Mutating a minibinder against a ribosome hibernation promoting factor

The target was the ribosome hibernation promoting factor from Mailhella, or possibly one domain of it.

Target sequence: MQIEVVFRNLTPSDPLKNYALKRFQKIDRMVGDEEAKLLVTLSMESNRPKVDLLLTGQDVNFAASERNDDMYAAIDLCNDRIGQQLRKASERRSQINRDTMVNALGEADE

Starting binder sequence: SEEEYKEQMEQFDTMLTILEGALKEKKDDILVELIKILKDIVKNNPDAKELLEKLKEKYSQWEKENPGVSTFLSDQAKNIMKNAISVLEKELQ

Predicted complex (target, then binder):
């Protein structure tokens, strides 16, 4: 998966870029599509951190947008959101293929 | 299922938020990717016509709230979105 980090309305920051790349490595493993793209947009909107994720691939298309007073927290929230979406999609595929799979994750979306 | 429908509507609202930011920042590459995702969501939803109508309504509302969006880049973004809507209507027949 190609991960692209873009900065808008703020000075590019290697610490932020490296943190985002590290946090989204798990998403890369969950997607398992080498041709998939994850676009991470780190921005300031009205002096408030905002993170947008856009995941596109052959069998996966998801988006997440989170705002927080802390950019690192916004990255974490986006990672949690997209990870939940990917787990739900994977479980639905596994449930179709096998009736014995337990899909009771409770409130997997939060 | 009803839960899947709620998730797709939430995804749709998130994508409109990203689209709004992309239009304000005049980022055509992001618009192309958003339209690709929107097509996939509408195509795979059993309530695809309802989702398409909500997409059109949100776009129209956005257009009214941003009357200064008539620059060349904004016109390009409008044309991309209009074309996506037209393609989706044709596919849903």
């Amino acid at each position: 998966m190609q991960i692209e980090v873009v900065f808008r309305n703020l000075t590019p920051s290697d610490p932020l870029k490296n943190y985002a790349l590290k946090r989204f490595q798990k998403i890369d493993r969950m997607v398992g599509d080498e041709e998939a793209k994850l676009l991470v947009t780190l921005s300031m909107e009205s002096n408030r951190p905002k993170v947008d994720l856009l995941l596109t691939g052959q069998d996966v298309n998801f988006a997440a947008s989170e705002r927080n007073d802390d950019m690192y927290a916004a990255i974490d929230l986006c990672n949690d959101r997209i990870g939940q979406q990917l787990r739900k999609a994977s479980e639905r595929r596994s449930q179709i293929n096998r009736d014995t799979m337990v899909n009771a994750l409770g409130e997997a979306d939060e | 299922s009803e839960e899947e429908y709620k998730e797709q509507m939430e995804q749709f609202d998130t994508m409109l938020t990203i689209l709004e930011g992309a239009l304000k920042e005049k980022k055509d590459d992001i618009l192309v990717e958003l339209i690709k995702i929107l097509k996939d969501i509408v195509k795979n939803n059993p309530d695809a016509k309802e989702l398409l109508e909500k997409l059109k309504e949100k776009y129209s509302q956005w257009e009214k709230e941003n009357p200064g969006v008539s620059t060349f880049l904004s016109d390009q973004a409008k044309n991309i979105m209009k074309n996506a809507i037209s393609v989706l209507e044709k596919e849903l027949q």

Nothing was measured at the bench: all structures and changes in binding are computed predictions.

Round 1 changed K to D at position 27, in a binder loop, and predicted affinity rose. The starting design could not be placed on the target with confidence, whereas the mutant set D27 against the target's R8 in a salt bridge. A lysine would tend to repel that arginine, so the charge reversal probably explains the gain. The mutation was kept.

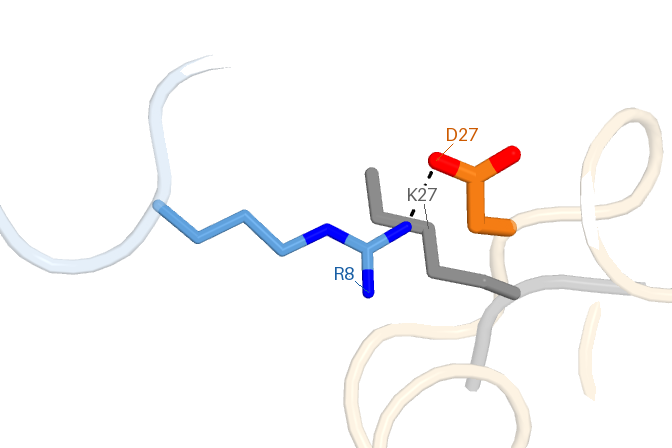
K to D at binder position 27 beside target R8, with the old side chain gray, the new one orange and target residues blue. The close-ups each come from a single predicted structure, whose polar contacts are dashed; the text follows the consensus of the predictions, so the two can differ.

Round 2 combined Q to N at position 11, in helix 1, with I to A at position 37, in helix 2. Predicted binding improved. Q11 had rested on the target's F62 and A63, hydrogen bonding to the A63 backbone. The shorter N11 held that bond and the F62 contact while adding hydrogen bonds to the target's N61 backbone and Q85. A37 still met target N61 but, unlike I37, did not reach T56. The binder's M15 and I41 also settled against N61, and its I18 left target L54. Smaller side chains may have allowed a closer fit along the strand, though their shares could not be separated. Both were carried forward.

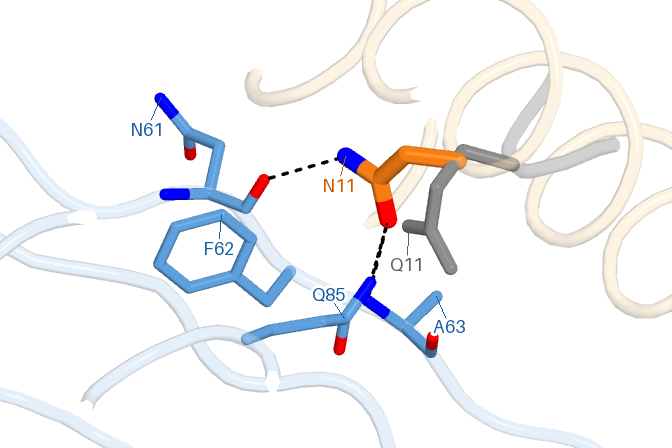
Q to N at position 11, with target N61, F62, A63 and Q85.

In round 3, helix 1 received E to L at position 7 and A to I at position 22, and predicted affinity fell. E7 had formed salt bridges with K88 and R92 on the target's helix; leucine exchanged them for packing against target F62 and Q85. Position 22 only grazed target R8 in either form, making the lost charge pairing the likelier cause. Neither mutation was kept.

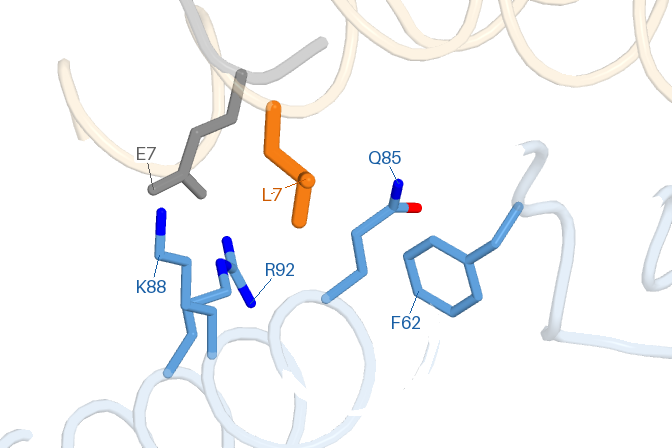
E to L at position 7, with target F62, Q85, K88 and R92.

Round 4 tried E to L at position 7, M to K at position 15 and E to D at position 25, all in helix 1. Predicted binding was greatly reduced, and no reliable arrangement of the complex emerged. Previously, E7 had paired with target K88 and R92, M15 had covered target N61, F62 and A63, and E25 had touched target R8. Putting a charge at the packed methionine site may have compounded the loss of the salt bridges, but there were no new contacts to confirm this. The round 2 design stood.

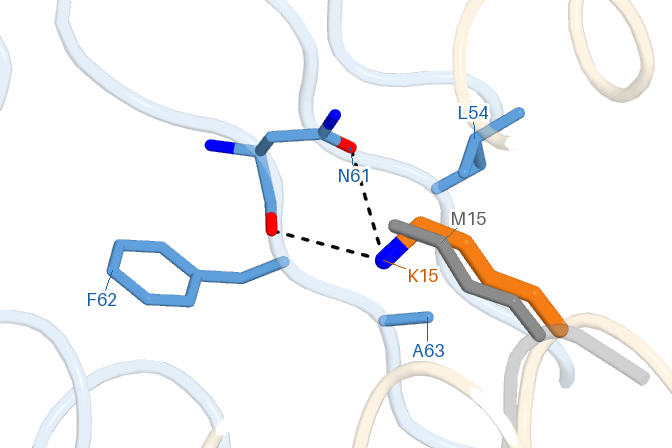
M to K at position 15, with target L54, N61, F62 and A63.

With E to D at position 7 and G to S at position 21, round 5 raised predicted affinity. The shorter acid preserved the salt bridges to target K88 and R92 and also lay against R92. Farther along helix 1, G21 had merely brushed target R8, while serine supplied a hydrogen bond to target K50. Either addition could have helped, and both entered the best design so far.

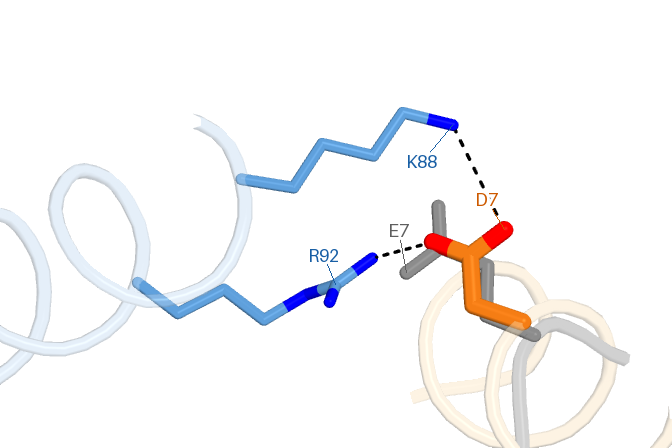
E to D at position 7, with target K88 and R92.

Round 6 made Y to D at position 5, in helix 1, and L to M at position 51, in helix 3. Predicted binding was essentially unchanged. Neither position had a lasting contact with the target before or after, which fits the lack of effect. The mutations were dropped.

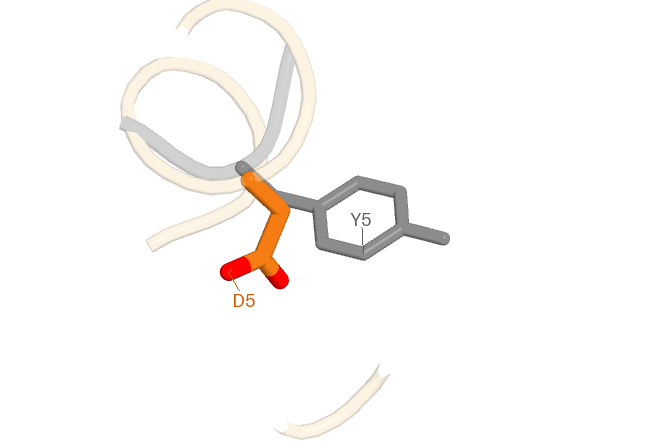
Y to D at position 5, with no target residue near enough to draw.

Round 7 introduced T to I at position 14, E to V at position 33 and D to L at position 40, and predicted affinity fell sharply. In helix 1, I14 retained threonine's contacts with target A63 and A64 but lost S65. In helix 2, E33 had leaned on target L39 and hydrogen bonded to T56, whereas valine met L54 instead. Position 40 stayed at the fringe of target N61.

Elsewhere, binder N11 lost its bond to target Q85, and binder A37 came off N61. New contacts from binder M15 to target L54 and binder E25 to target N9 evidently did not compensate. Hydrophobic replacements may suit the target's serine and threonine poorly, although no single mutation could be blamed. All were discarded.

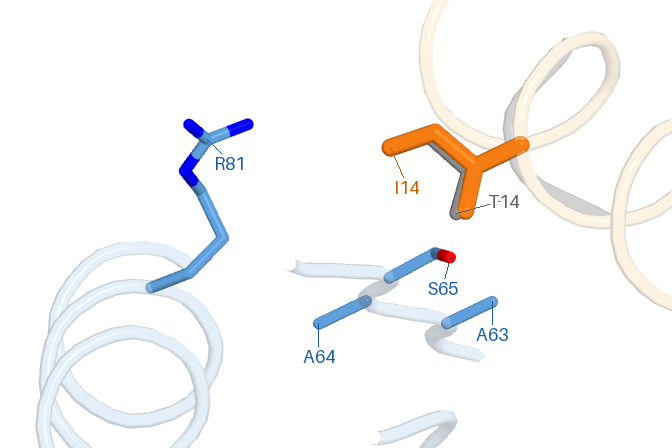
T to I at position 14, with target A63, A64, S65 and R81.

Round 8 paired I to R at position 30 with L to M at position 38, both in helix 2, leaving predicted binding about the same. I30 had only skimmed the target's L39, T41 and L54. Arginine lay across L39 and T41, hydrogen bonded to T41 and formed a salt bridge with target D52. Position 38 remained out of steady contact. The richer contacts brought no evident benefit, and the pair was set aside.

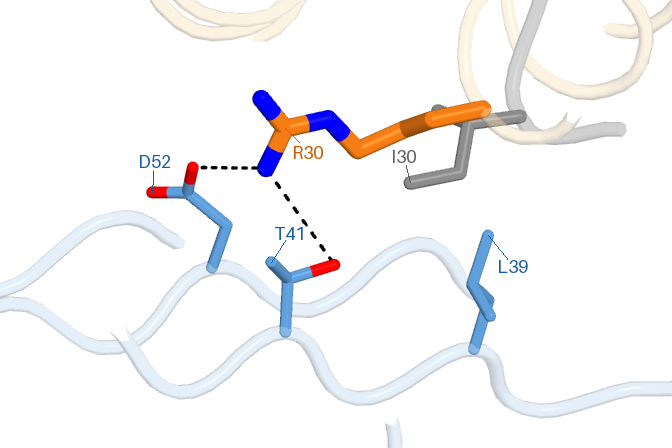
I to R at position 30, with target L39, T41 and D52.

Round 9 tested I to R at position 30 alone. Again predicted affinity hardly moved. Arginine replaced the isoleucine's glancing contacts with packing against target L39 and T41 and a salt bridge to D52, so M38 had probably not been masking a gain. The cost of ordering a long, charged side chain and stripping away its water may cancel what the bridge offers. I30 stayed.

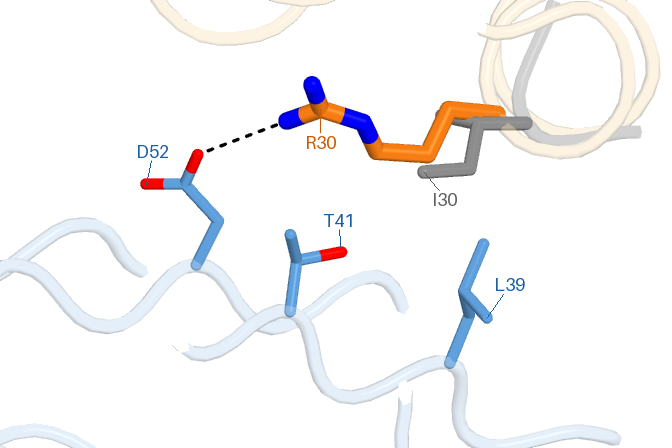
The lone mutation I to R at position 30, beside target L39, T41 and D52.

In round 10, N to Y at position 11 and D to Q at position 27 reduced predicted binding severely. The binder could no longer be positioned with confidence. N11 had hydrogen bonded to the target's Q85 and the backbone of N61 and A63, a setting where tyrosine is probably too bulky. Neutral glutamine, meanwhile, could not reproduce D27's salt bridge to target R8. Either loss might have been enough, and both mutations were rejected.

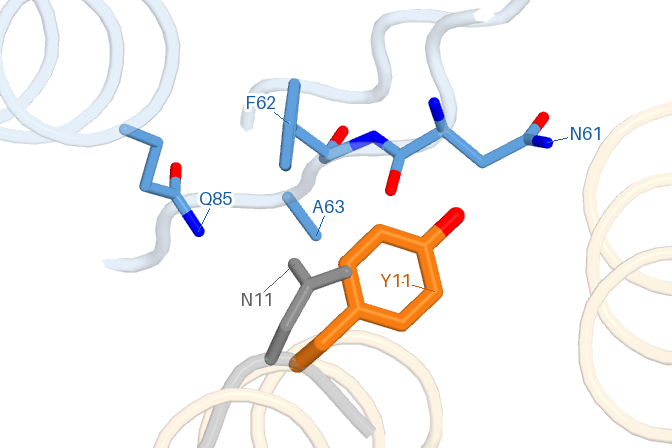
N to Y at position 11, overlaid on the earlier design's pose, with target N61, F62, A63 and Q85.

Round 11 changed I to L at position 35, in helix 2, and W to Y at position 62, in helix 3. Predicted affinity held level. Neither the old nor the new side chains engaged the target steadily, and a hydrogen bond that appeared between binder E25 and target N9 made no apparent difference. The round 5 design remained the best design so far.

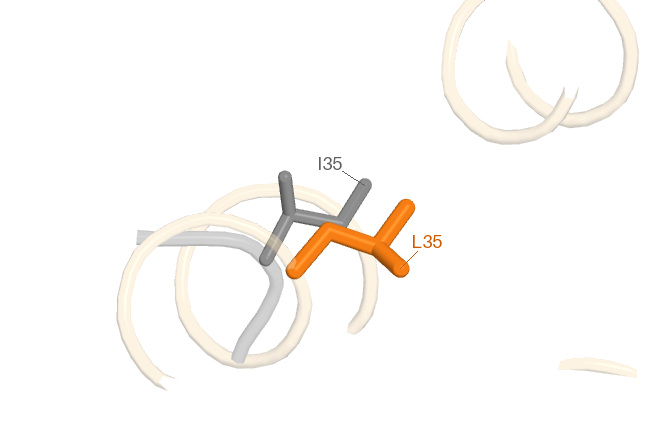
I to L at position 35, with no target residue within drawing range.

Round 12 brought E to W at position 4 and E to T at position 33, with a large fall in predicted affinity. Tryptophan rested against target R92 as the glutamate had, but binder D7 lost its salt bridge to that arginine, and binder N11 its bond to target Q85. T33 touched target L54 and T56 without E33's hydrogen bond to T56 or its contact with L39. The bulky ring may have disturbed the charge pairing in helix 1, or the shorter threonine may have shifted helix 2. Neither was retained.

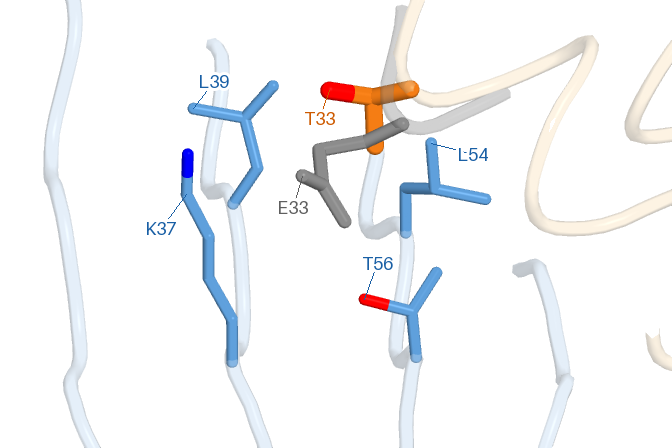
E to T at position 33, with target K37, L39, L54 and T56.

Round 13 placed A to L at position 37 and I to K at position 41 in helix 2. Predicted binding was much reduced. Both old residues had sat against target N61, and both new ones did too, with L37 also reaching target L54 and T56 and K41 hydrogen bonding to the N61 backbone. Binder E25 gained a bond to target N9, while binder N11 lost the one to target Q85. These contacts do not explain so large a drop, though crowding or a partly buried charge is possible. The variant was abandoned.

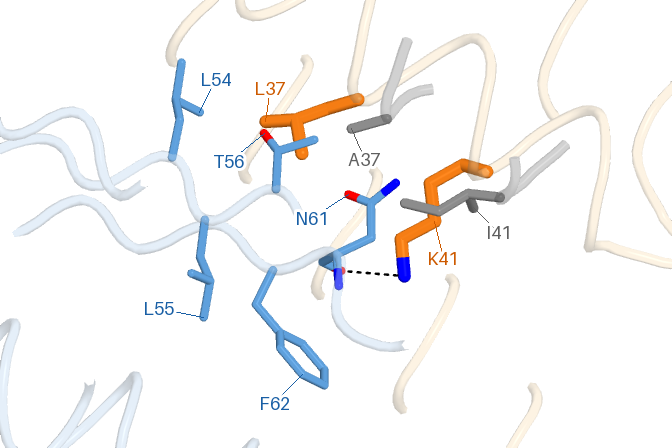
A to L at position 37 and I to K at position 41, with target L54, L55, T56, N61 and F62.

Round 14 combined E to Q at position 3, N to G at position 11 and E to K at position 25. Predicted affinity dropped steeply, and the binder's placement became uncertain. E3 had been in only marginal contact with target R92, as had E25 with target R8 and N9. Glycine removed the amide that bonded to the target's N61, A63 and Q85, and it also tends to loosen helices. That seems the likeliest cause, though K25 near R8 could have added repulsion. None was kept.

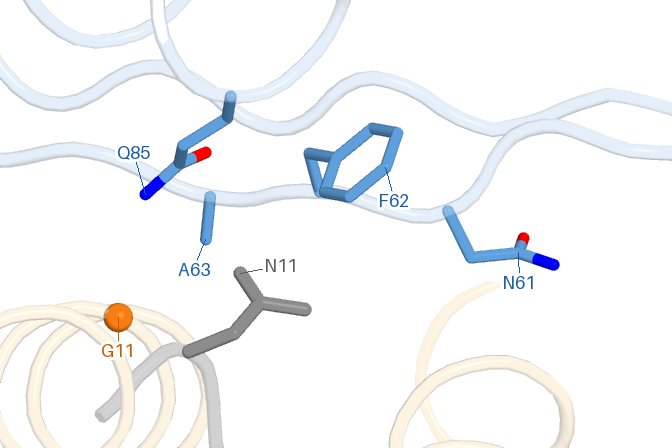
N to G at position 11, with target N61, F62, A63 and Q85.

In round 15, the mutations were D to N at position 13, D to K at position 40 and D to N at position 75, and predicted binding improved. D40 had scarcely reached target N61, whereas the longer lysine hydrogen bonded to the backbone of G57 in a target loop. Binder E33 also gained contact with target K37. Positions 13 and 75, in helices 1 and 4, had no stable contacts either way. K40 offers the most visible explanation, but it was not tested alone, and the binder's lower negative charge may have mattered. All three went forward.

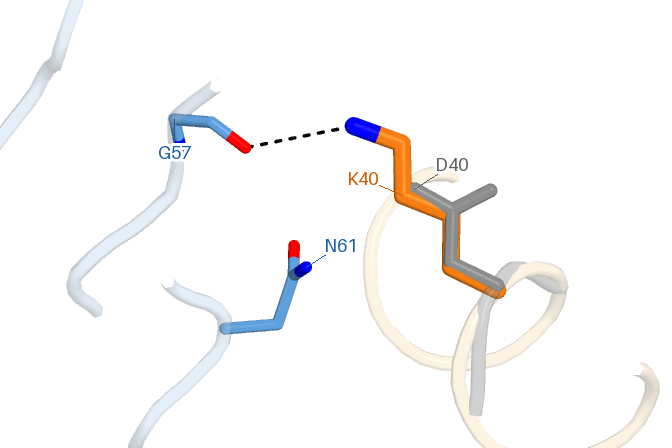
D to K at position 40, with target G57 and N61.

Round 16 tried D to S at position 7, E to K at position 10 and K to V at position 40. Predicted affinity fell far below that of the best design so far. Serine gave up D7's salt bridges to target K88 and R92. E10 had paired with target R81, and lysine put a like charge beside it instead. Valine lost the bond to target G57 and only grazed N61. These lost polar interactions and the new repulsion probably acted together, and the set was discarded.

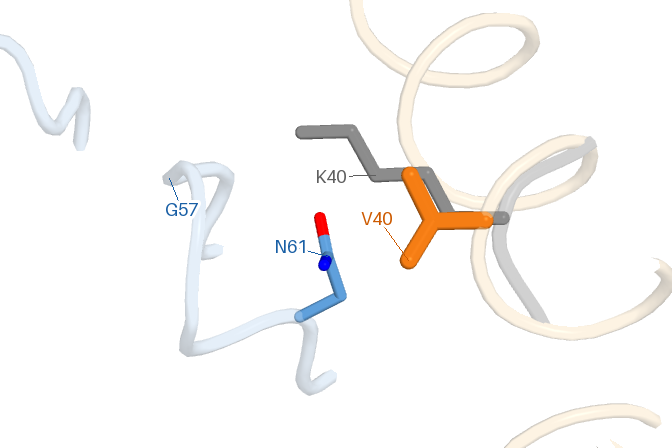
K to V at position 40, with target G57 and N61.

After E to G at position 10 and E to L at position 25 in round 17, predicted binding was about unchanged. Glycine gave up the salt bridge to target R81, while leucine lay more firmly against target R8 than E25 had. The binder's A37 gained a backbone hydrogen bond to target N61, and its D29 moved clear of the like-charged target E4. Hydrogen bonds from binder N11 to target Q85 and binder E33 to target T56 disappeared. Gains and losses may have balanced, and the R81 bridge appeared dispensable in this setting. The round 15 design was retained.

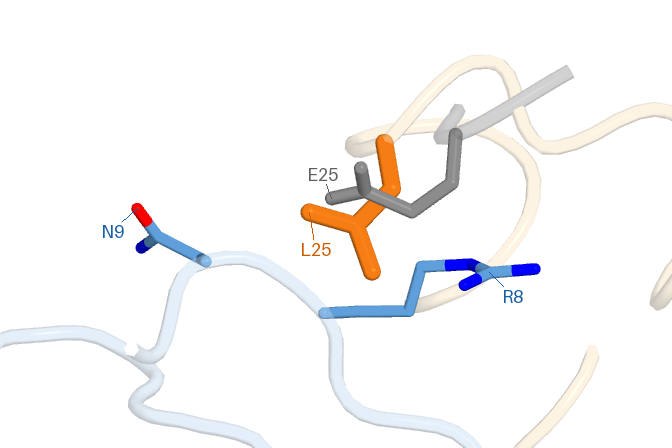
E to L at position 25, with target R8 and N9.

Round 18 applied I to R at position 30 to that design, with no appreciable change in predicted affinity. In place of isoleucine's faint contacts, arginine hydrogen bonded to target T41 and bridged to D52. However, binder E33 lost its bond to target T56, and binder A37 traded packing against target N61 for a backbone hydrogen bond. Binder D29 again moved away from target E4. The rearrangement seemed an even exchange and was not adopted.

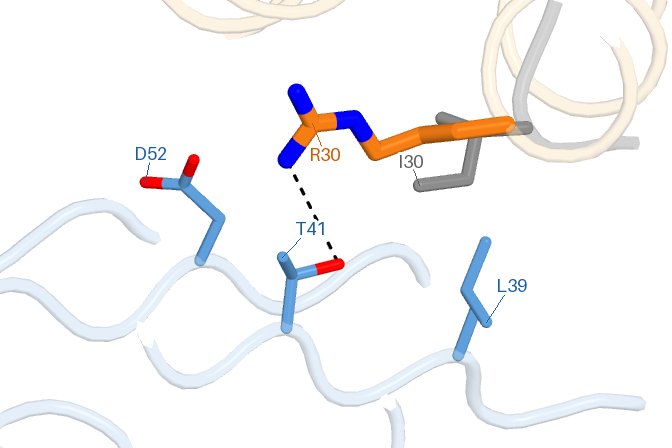
I to R at position 30, shown near target L39, T41 and D52.

Round 19 made T to E at position 17, in helix 1, and K to R at position 78, in helix 4. Predicted affinity rose. T17 had made no consistent contact, and E17 came just within reach of target S65 and R67; position 78 stayed out of the interface. Attraction between the glutamate and R67 is plausible, but such light contacts do not settle the cause. Both mutations were kept.

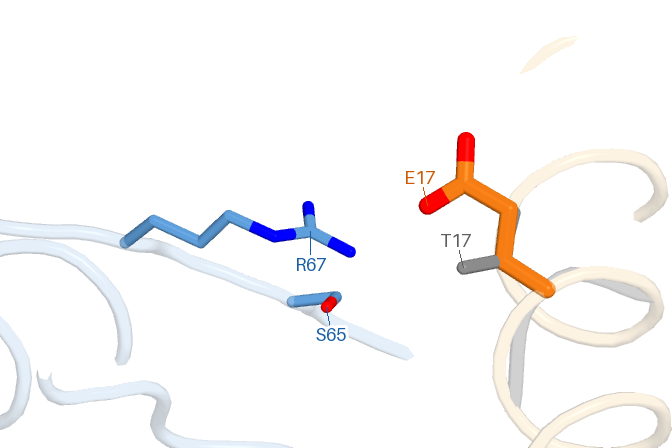
T to E at position 17, with target S65 and R67.

The round 19 design was the best overall, with a confidently modelled interface and predicted binding far better than that of the start.

Final binder sequence: SEEEYKDQMENFNTMLEILESALKEKDDDILVELIKALKKIVKNNPDAKELLEKLKEKYSQWEKENPGVSTFLSNQARNIMKNAISVLEKELQ

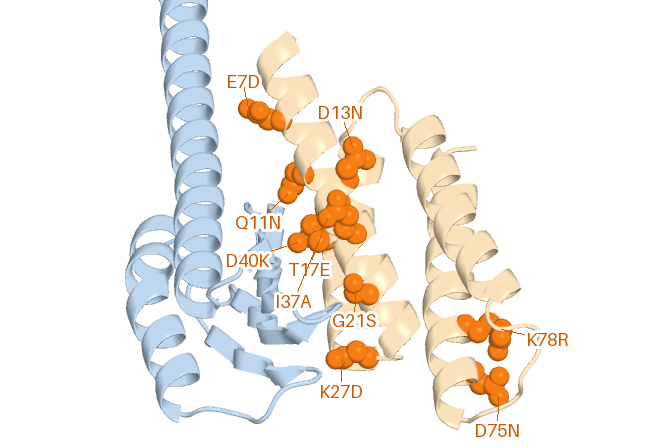
The whole final complex, with the target pale blue, the binder pale orange and side chains that differ from the start as orange spheres.

For this target, the predictions favor a binder that lays two helices across the strands and meets the surrounding basic residues with acids. The clearest case is aspartate at binder position 27, opposite target R8, the only gain traced to a single mutation. An acid at position 7 pairs with target K88 and R92, supported in the final model by binder E3 at K88, E4 against R92 and the apparently less essential E10 at target R81.

At the center, the predictions favor asparagine at binder position 11 to bond with the backbone of target N61 and A63, flanked by threonine at 14 and methionine at 15 for packing. In helix 2, they favor glutamate at 33 near target K37 and T56, with a small residue at 37 and a hydrophobic one at 41 against N61. Serine at 21 by target K50, lysine at 40 by target G57 and glutamate at 17 near target R67 each came with a predicted gain, always alongside other mutations.

The changes to avoid, with the caution that each was seen only in combination, are removing the acid at binder position 7, 27 or 33, placing tyrosine or glycine at 11, adding bulk at 4 or 37, and putting lysine at 10, 15, 25 or 41. Extra contacts alone did not ensure better predicted binding: arginine at 30 repeatedly formed a salt bridge to target D52 without a gain, and rounds confined to positions away from the interface changed little.